Engineer: The target is a gamma-glutamylcyclotransferase AIG2-like domain-containing protein from Thioalkalivibrio: MAEYLFVYGTLLGEAPDPTVNRVVRQFCEDAGAATVAGRLYRLGWYPGLVPGRGDGSGRISGRLLRVRAPKQCWPVLDAYEGCDPEAPGRSEFVRRKLKVSPASGNADIDAWTYVYTGPLSRGEPIDRWPT

The starting nanobody, numbered sequentially along its chain, is: QVQLVESGGGLVQAGGSLRLSCVVSGSTLNSNTLGWYRQAPGKQRELVAAIYGGDYTVYVDSVKGRFTISKDNAKKTVYLQMNSLKPEDTADYFCNLYRGKGGFLNVWGQGTQVTVSS

Here is the predicted structure of the unmutated complex.
Amino acid sequence: MAEYLFVYGTLLGEAPDPTVNRVVRQFCEDAGAATVAGRLYRLGWYPGLVPGRGDGSGRISGRLLRVRAPKQCWPVLDAYEGCDPEAPGRSEFVRRKLKVSPASGNADIDAWTYVYTGPLSRGEPIDRWPT
Amino acid sequence: QVQLVESGGGLVQAGGSLRLSCVVSGSTLNSNTLGWYRQAPGKQRELVAAIYGGDYTVYVDSVKGRFTISKDNAKKTVYLQMNSLKPEDTADYFCNLYRGKGGFLNVWGQGTQVTVSS
């Protein structure tokens, strides 16, 4: 019933279009700090995350959001992130469930995450966002 | 190739109504932000109304209660129903389809003129 979104970039109030920021505030609740295994890239004014495979990947800091109104929220966020659920090959980001570790020390949970699927040569590796 | 073609503009007396249509080819509607913008002579293009993703809509204050944006996914068409038109609504009206924060897809129509006479 409850769905979670792990956010690590501009969905934390940094979207240039204030309507996107308002949708996040209206339909999501901040559920605290968390980390996920992966690598982070700067793609210009926004970051992209590539999930880790347990091969020495770092931990990427972000926040868990509880999504209270999935039917209203996901289409707006998908459009903003360049995610077309019906055409992943035509998506800059895809929404995937990743194992996310809450900072509270509670057990890992599965949370939706917008993961970057474009060429890595487009971006610069970074340790955190914002840098 | 995504293309947008607007229609339905014209001359109308103040207080009248018009319905604009924007036919989209080369894409579905649901995964995109769909918008109507307008530009009066000598002014910058401004947002009038938008549908974000599924059915989350926004309007500029000057048209709230008078204009309605809608879509028909099966016909790949976005509409702007304009009621209680005022001379200040006179402008070229443009349809926009956009997806992705980096401008992954951002397409404009050629526009349709709306002229509201007093």
């Amino acid at each position: 019933m409850a769905e979670y979104l792990f956010v690590y970039g501009t969905l934390l109030g940094e979207a240039p279009d204030p309507t996107v920021n308002r949708v996040v505030r209206q339909f999501c609740e901040d559920a605290g700090a968390a980390t996920v295994a992966g690598r982070l890239y700067r793609l210009g004014w926004y970051p992209g995350l590539v999930p880790g495979r347990g091969d020495g990947s770092g931990r990427i800091s972000g926040r868990l959001l509880r999504v209270r109104a999935p039917k209203q929220c996901w289409p707006v966020l998908d459009a903003y992130e360049g995610c077309d659920p019906e055409a992943p090959g035509r998506s800059e980001f895809v929404r995937r469930k990743l194992k996310v570790s809450p900072a509270s020390g509670n057990a890992d949970i599965d949370a939706w995450t917008y993961v970057y699927t474009g060429p890595l040569s487009r971006g610069e590796p970074i340790d955190r966002w914002p840098t | 190739q995504v293309q947008l073609v607007e229609s339905g503009g014209g001359l109308v007396q103040a207080g009248g109504s018009l319905r604009l249509s924007c036919v989209v080819s080369g894409s579905t509607l649901n995964s995109n932000t769909l918008g109507w913008y307008r530009q009066a002579p000598g002014k910058q293009r401004e947002l009038v109304a938008a549908i974000y993703g599924g059915d989350y809509t926004v309007y500029v204050d000057s048209v709230k209660g008078r204009f309605t944006i809608s879509k028909d996914n099966a016909k790949k068409t976005v509409y702007l129903q304009m009621n209680s038109l005022k001379p200040e609504d006179t402008a070229d009206y443009f349809c926009n389809l956009y997806r992705g924060k980096g401008g992954f897809l951002n397409v404009w129509g050629q526009g349709t003129q709306v002229t509201v006479s007093s």

Analyst: All structures and binding effects here are computed from modelled interfaces, not measured.

Engineer: What happens with Y56D in CDR2 and G102A in CDR3?

Analyst: The design ranks far lower, with no reliable pose. The binder's Tyr56 packs against the target's helical Thr19, Val23, Phe27 and Val76 and hydrogen-bonds to Gln26, while its Gly102 only grazes Trp45, Tyr46 and Glu92. A small, charged aspartate probably suits that largely nonpolar patch poorly, though neither mutation is isolated.

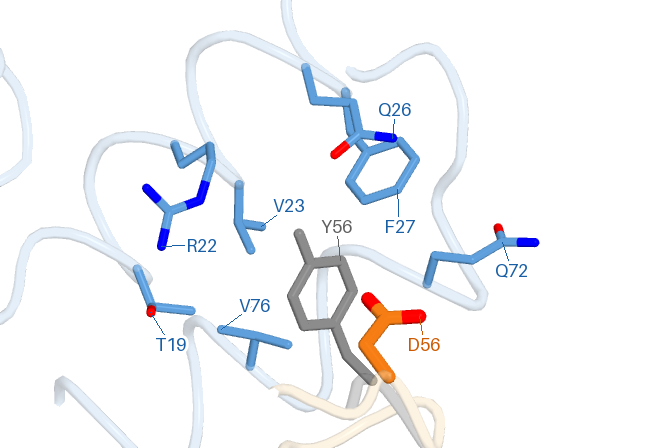
Y56D overlaid on the baseline pose near Thr19, Val23 and Phe27, with the old side chain gray, the new orange and target residues blue. Only one of the repeated predictions is pictured each time, with dashes for its possible hydrogen bonds; only those that persist from model to model count as bonds in the text.

Engineer: And Y56W?

Analyst: Predicted affinity is about unchanged, so the baseline stays. Tryptophan covers the same patch, packing on the target's Gln26 instead of hydrogen-bonding to it. The binder's Arg99 also gains a salt bridge to Asp84 and a hydrogen bond to the Arg90 backbone. Either aromatic ring seems acceptable.

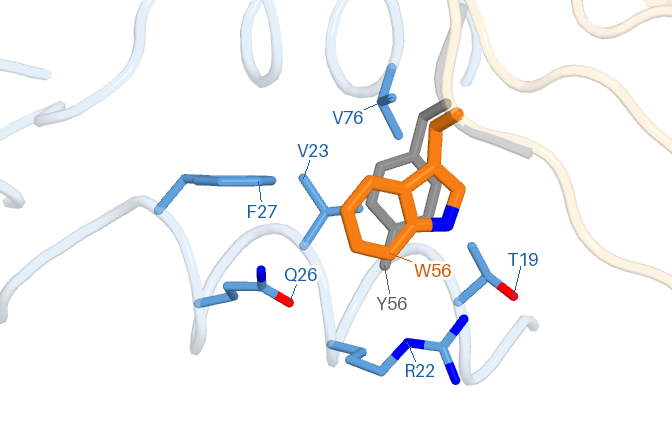
Y56W with the target's Thr19, Val23, Gln26 and Phe27.

Engineer: What about G53F in CDR2?

Analyst: It is expected to hurt badly, and no dependable pose emerges. The binder's Gly53 lightly touches the target's helix at Pro75, Val76 and Ala79, where there may be no room for a ring.

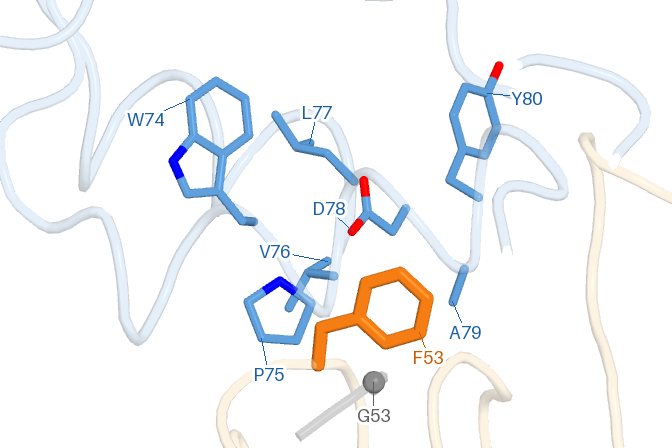
G53F overlaid on the baseline pose near the target's Pro75, Val76 and Ala79.

Engineer: Suppose G54T, Y56E and R99A come together.

Analyst: That is a large predicted loss, with the binder's placement uncertain. Gly54 only brushes the target's Pro75, but Tyr56 covers the nonpolar patch and CDR3's Arg99 packs on Ala79 and Gly82. Losing those larger side chains could explain it, though the blame cannot be divided.

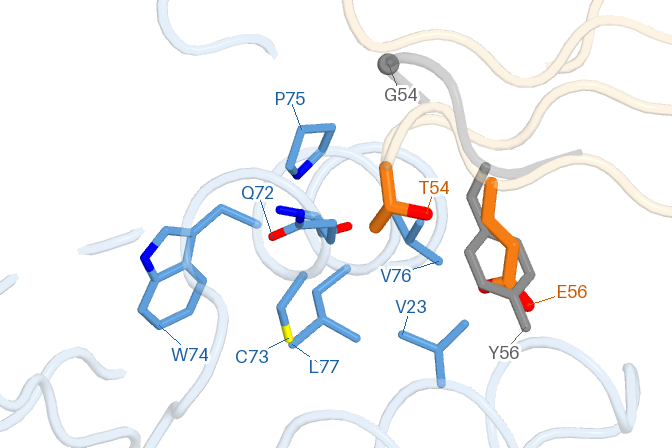
Y56E and G54T overlaid on the baseline pose near the target's Val23, Pro75 and Val76.

Engineer: How does G54T do alone?

Analyst: It ranks higher and becomes the baseline. Where glycine merely brushed the target's Pro75, threonine hydrogen-bonds to the backbone of Lys71. A short polar side chain appears well suited to reaching this helix, and the previous loss probably involved the other mutations.

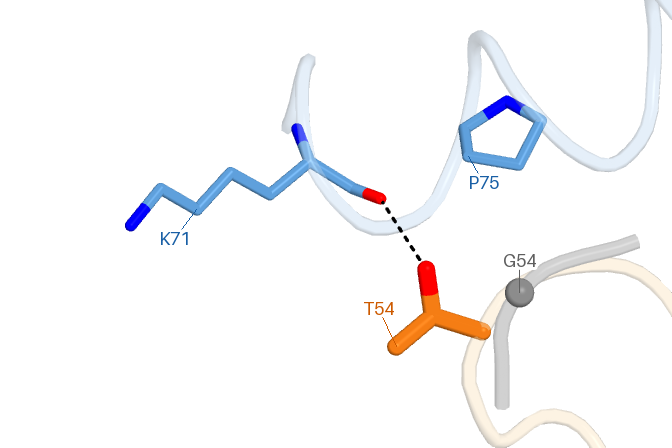
G54T with the target's Lys71 and Pro75.

Engineer: What do Y52P in CDR2 and Y98I in CDR3 do?

Analyst: Predicted affinity decreases sharply, and the pose is unresolved. Both binder tyrosines hydrogen-bond to the target's Asp17, and Tyr52 also packs against it, Thr19 and Val76. Neither replacement side chain can donate a hydrogen bond, and proline may also distort the backbone.

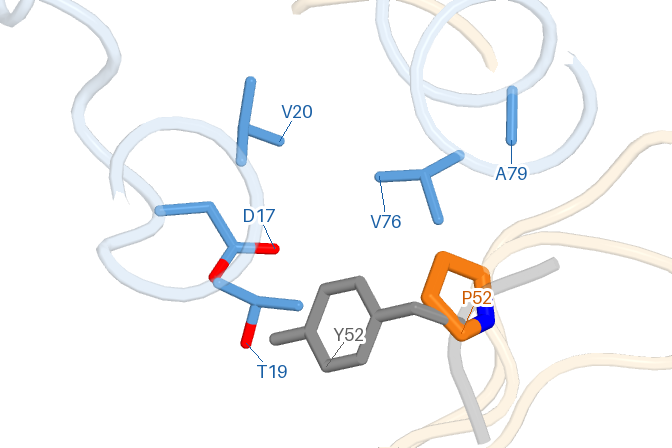
Y52P with the target's Asp17, Thr19 and Val76.

Engineer: And Y52N with Y98P and G102V?

Analyst: This ranks far worse, without a trustworthy pose. The tyrosines that bond to the target's Asp17 are both gone. Asparagine is polar but probably too short to replace Tyr52, while proline and valine could strain CDR3. The effects cannot be separated.

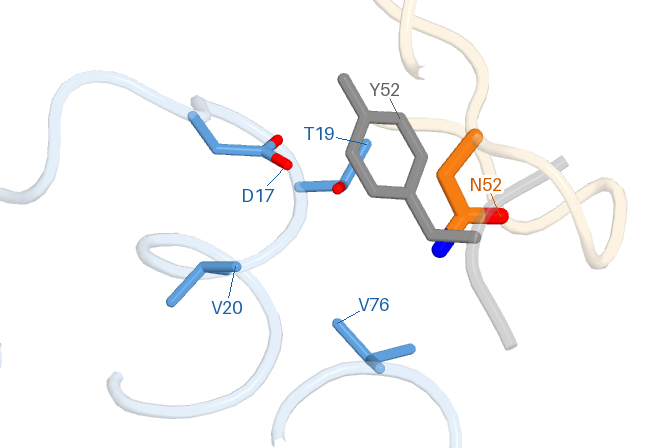
Y52N with the target's Asp17, Thr19 and Val76.

Engineer: In CDR1, what about N30V and T33E?

Analyst: The pair is expected to hurt greatly, leaving no credible pose. The binder's Asn30 just touches the target's Pro75, and its Thr33 just touches Ala79. Such light contacts explain little, though the added charge may be unwelcome.

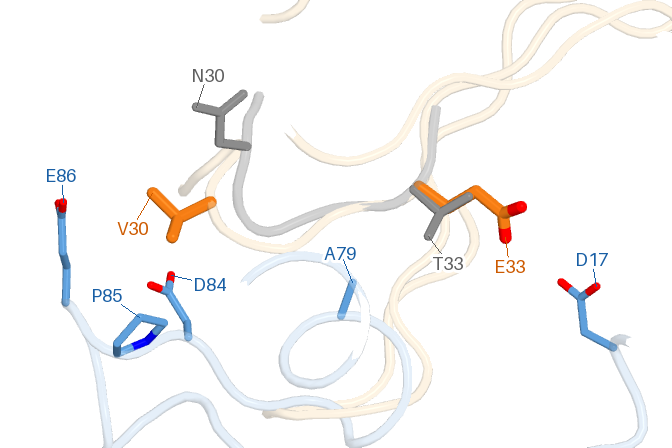
T33E and N30V overlaid on the baseline pose near the target's Asp17, Ala79 and Asp84.

Engineer: How do T28S in CDR1 and T54G fare?

Analyst: They rank lower. The binder's residue 28 goes from no lasting contact to grazing the target's Asp84, its Ser31 gains packing on Asp84, and its Tyr56 on Val76. But Gly54 loses the hydrogen bond to the Lys71 backbone, the likely cause given what G54T does alone.

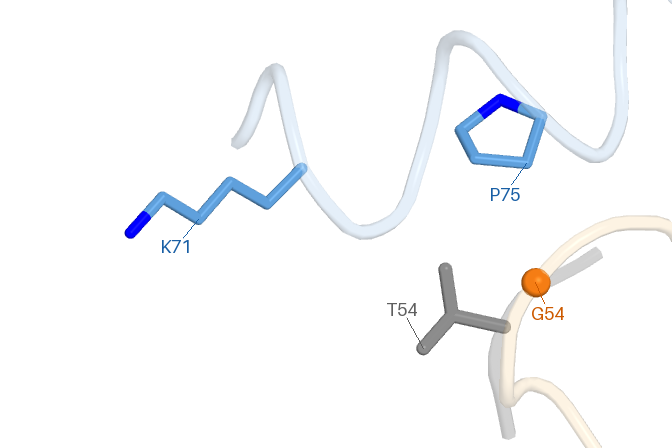
T54G with the target's Lys71 and Pro75.

Engineer: What about T33E by itself?

Analyst: The predicted loss is large, with no reliable pose, so this mutation could account for the earlier result with N30V. The binder's Thr33 only skims the target's Ala79, but a longer, negative glutamate might crowd that spot or repel nearby Asp17.

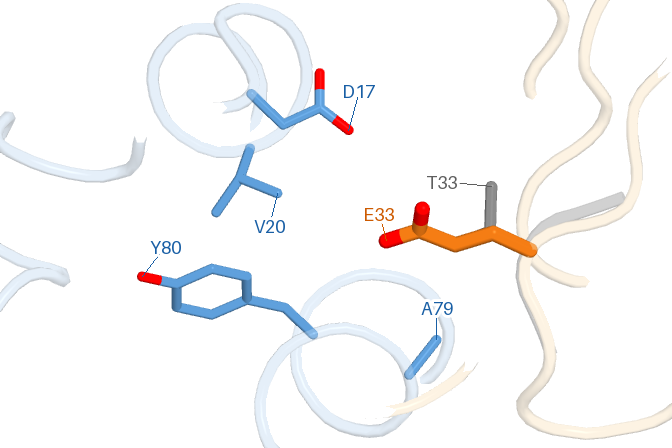
T33E with the target's Asp17, Val20, Ala79 and Tyr80.

Engineer: And S31A in CDR1?

Analyst: It ranks about level and is not kept. Serine lightly touches the target's Ala79 and Asp84, whereas alanine packs on Asp84. The hydroxyl seems dispensable in this baseline.

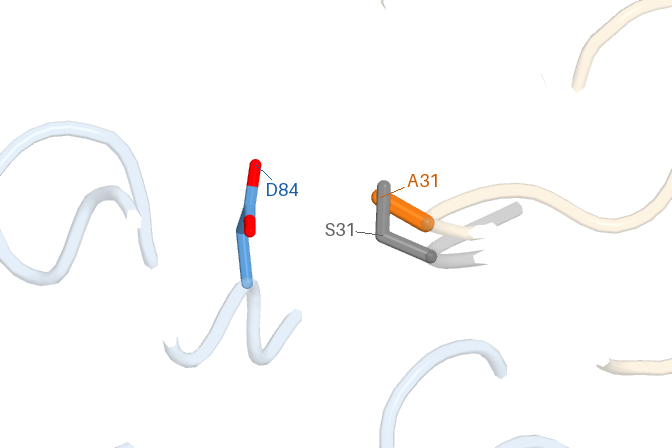
S31A with the target's Asp84.

Engineer: What happens with N32A, Y56W and T57I together?

Analyst: Predicted affinity increases, and all three enter the baseline. Trp56 keeps the packing on the target's Thr19, Val23 and Phe27, trades the Gln26 hydrogen bond for packing, and reaches Arg22. The binder's residue 32 still only grazes Ala79, and residue 57 makes no stable contact either way. Since Y56W alone was neutral earlier, no single mutation earns the credit.

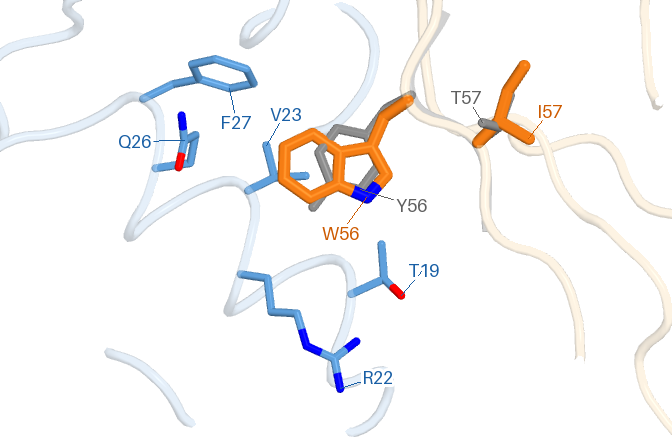
Y56W and T57I with the target's Thr19, Arg22, Val23, Gln26 and Phe27.

Engineer: Now S31A with T54G?

Analyst: That ranks far lower, and the pose becomes uncertain. The binder gives up Thr54's hydrogen bond to the target's Lys71 backbone and changes Ser31, which now skims Pro75, Asp78, Ala79, Cys83 and Pro85. The lost bond fits the direction, but the contacts do not explain the size.

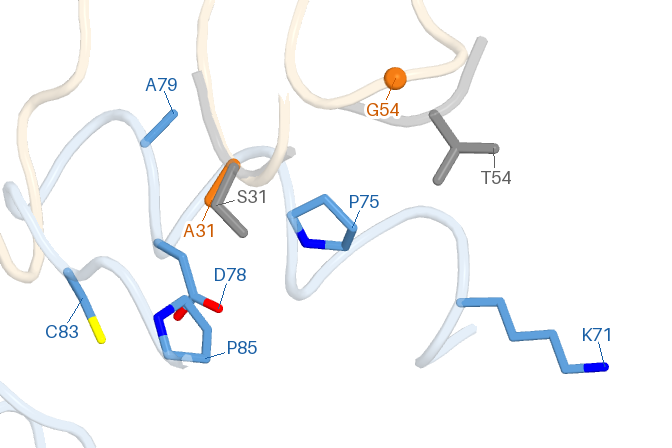
S31A and T54G overlaid on the baseline pose near the target's Lys71, Pro75 and Ala79.

Engineer: What about G26W in CDR1, with Y52N and D55H in CDR2?

Analyst: A steep predicted loss follows, with no convincing pose. The binder's Gly26 and Asp55 only brush the target's Arg90 and Gln72, respectively. Losing Tyr52's packing and its hydrogen bond to Asp17 is the natural suspect, though that position is never changed alone.

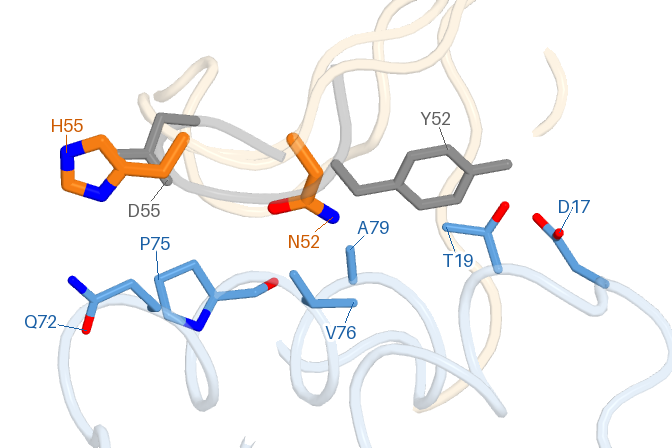
Y52N and D55H overlaid on the baseline pose near the target's Asp17, Thr19 and Gln72.

Engineer: And G53Y, R99I and G102S?

Analyst: They are expected to hurt severely, and the binder has no settled placement. Its Arg99 packs on the target's Ala79, Gly82 and Asp84 and forms a salt bridge with Asp84, which isoleucine cannot do. Tyrosine at 53 may crowd Pro75 and Val76, echoing G53F. Gly102 only grazes Trp45 and Tyr46, so its share is unclear.

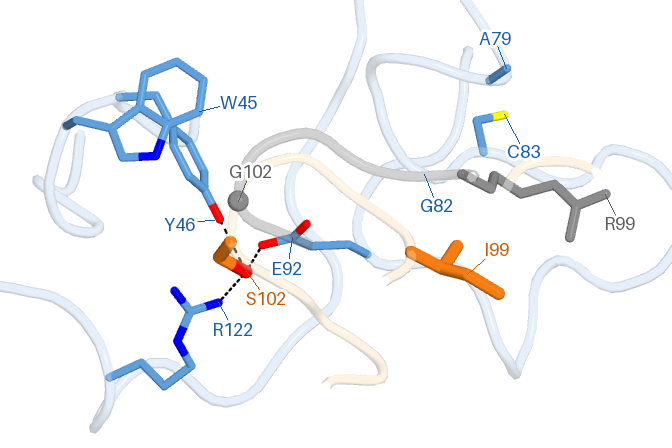
G102S and R99I with the target's Trp45, Tyr46, Ala79 and Gly82.

Engineer: How about T33V with Y98S?

Analyst: This ranks better, and both join the baseline. Valine touches the target's Ala79 as lightly as threonine did. The binder's Tyr98 by now only grazes Ala79, and serine makes no lasting contact. The contacts do not explain the gain, but it suggests Tyr98 is dispensable here, and valine, unlike glutamate, keeps position 33 compact and uncharged.

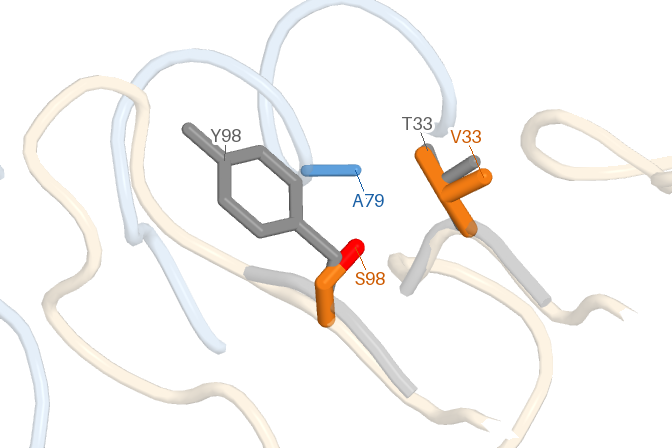
T33V and Y98S with the target's Ala79.

Engineer: And D55S?

Analyst: Predicted affinity hardly moves, so the baseline stands. Aspartate barely reaches the target's Gln72 and serine has no persistent contact, suggesting this binder position contributes little.

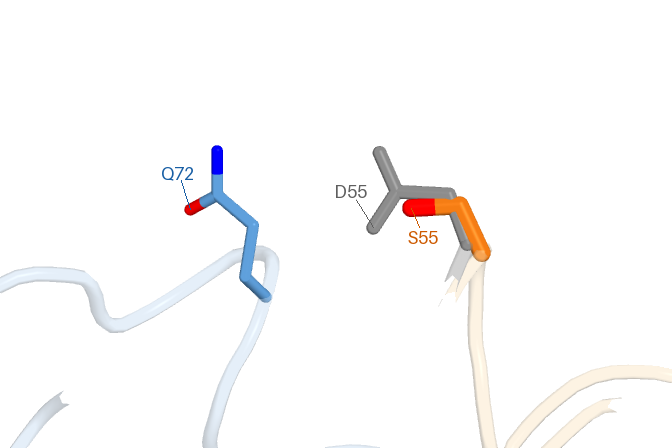
D55S with the target's Gln72.

Engineer: Which design is best overall?

Analyst: The one carrying N32A, T33V, G54T, Y56W, T57I and Y98S. It ranks far higher than the start and has a confidently predicted interface: QVQLVESGGGLVQAGGSLRLSCVVSGSTLNSAVLGWYRQAPGKQRELVAAIYGTDWIVYVDSVKGRFTISKDNAKKTVYLQMNSLKPEDTADYFCNLSRGKGGFLNVWGQGTQVTVSS

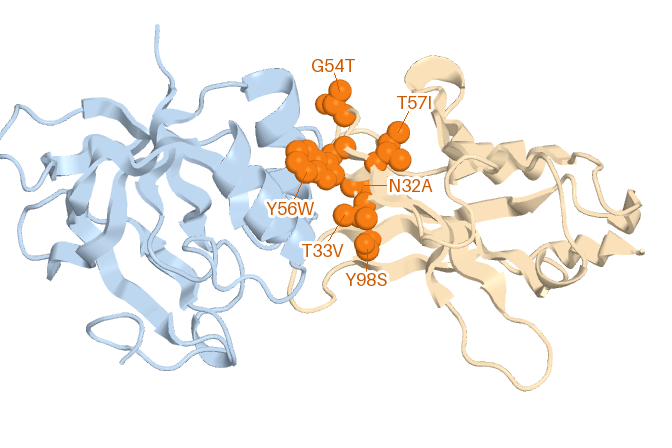
The final complex, with the target pale blue, the binder pale orange and side chains that differ from the start as orange spheres.

Engineer: What does this target want from a binder?

Analyst: In CDR2, the predictions favor an aromatic at 56 over the target's Thr19, Val23 and Phe27, and a threonine at 54 bonding to the Lys71 backbone. They also favor keeping Tyr52, which bonds to Asp17 and packs on Thr19 and Val76.

In CDR3, the binder's Arg99 pairs with Asp84, and its Gly100 makes a backbone hydrogen bond with Ala79. Its Lys101 packs among the target's Trp45, Tyr46, Tyr80 and Phe93, bonds backbone to backbone with Tyr80, and forms a salt bridge with Glu81. Its Phe104 rests on Arg90, Ser91 and Glu92. Positions 100, 101 and 104 are never varied, so their case rests on modelled contacts alone.

The clearest things to avoid are a bulky ring at binder position 53 and glutamate at 33. Acidic residues at 56 and replacements of Tyr52, Arg99 or Gly102 also accompany large predicted losses, though only in combination with other mutations.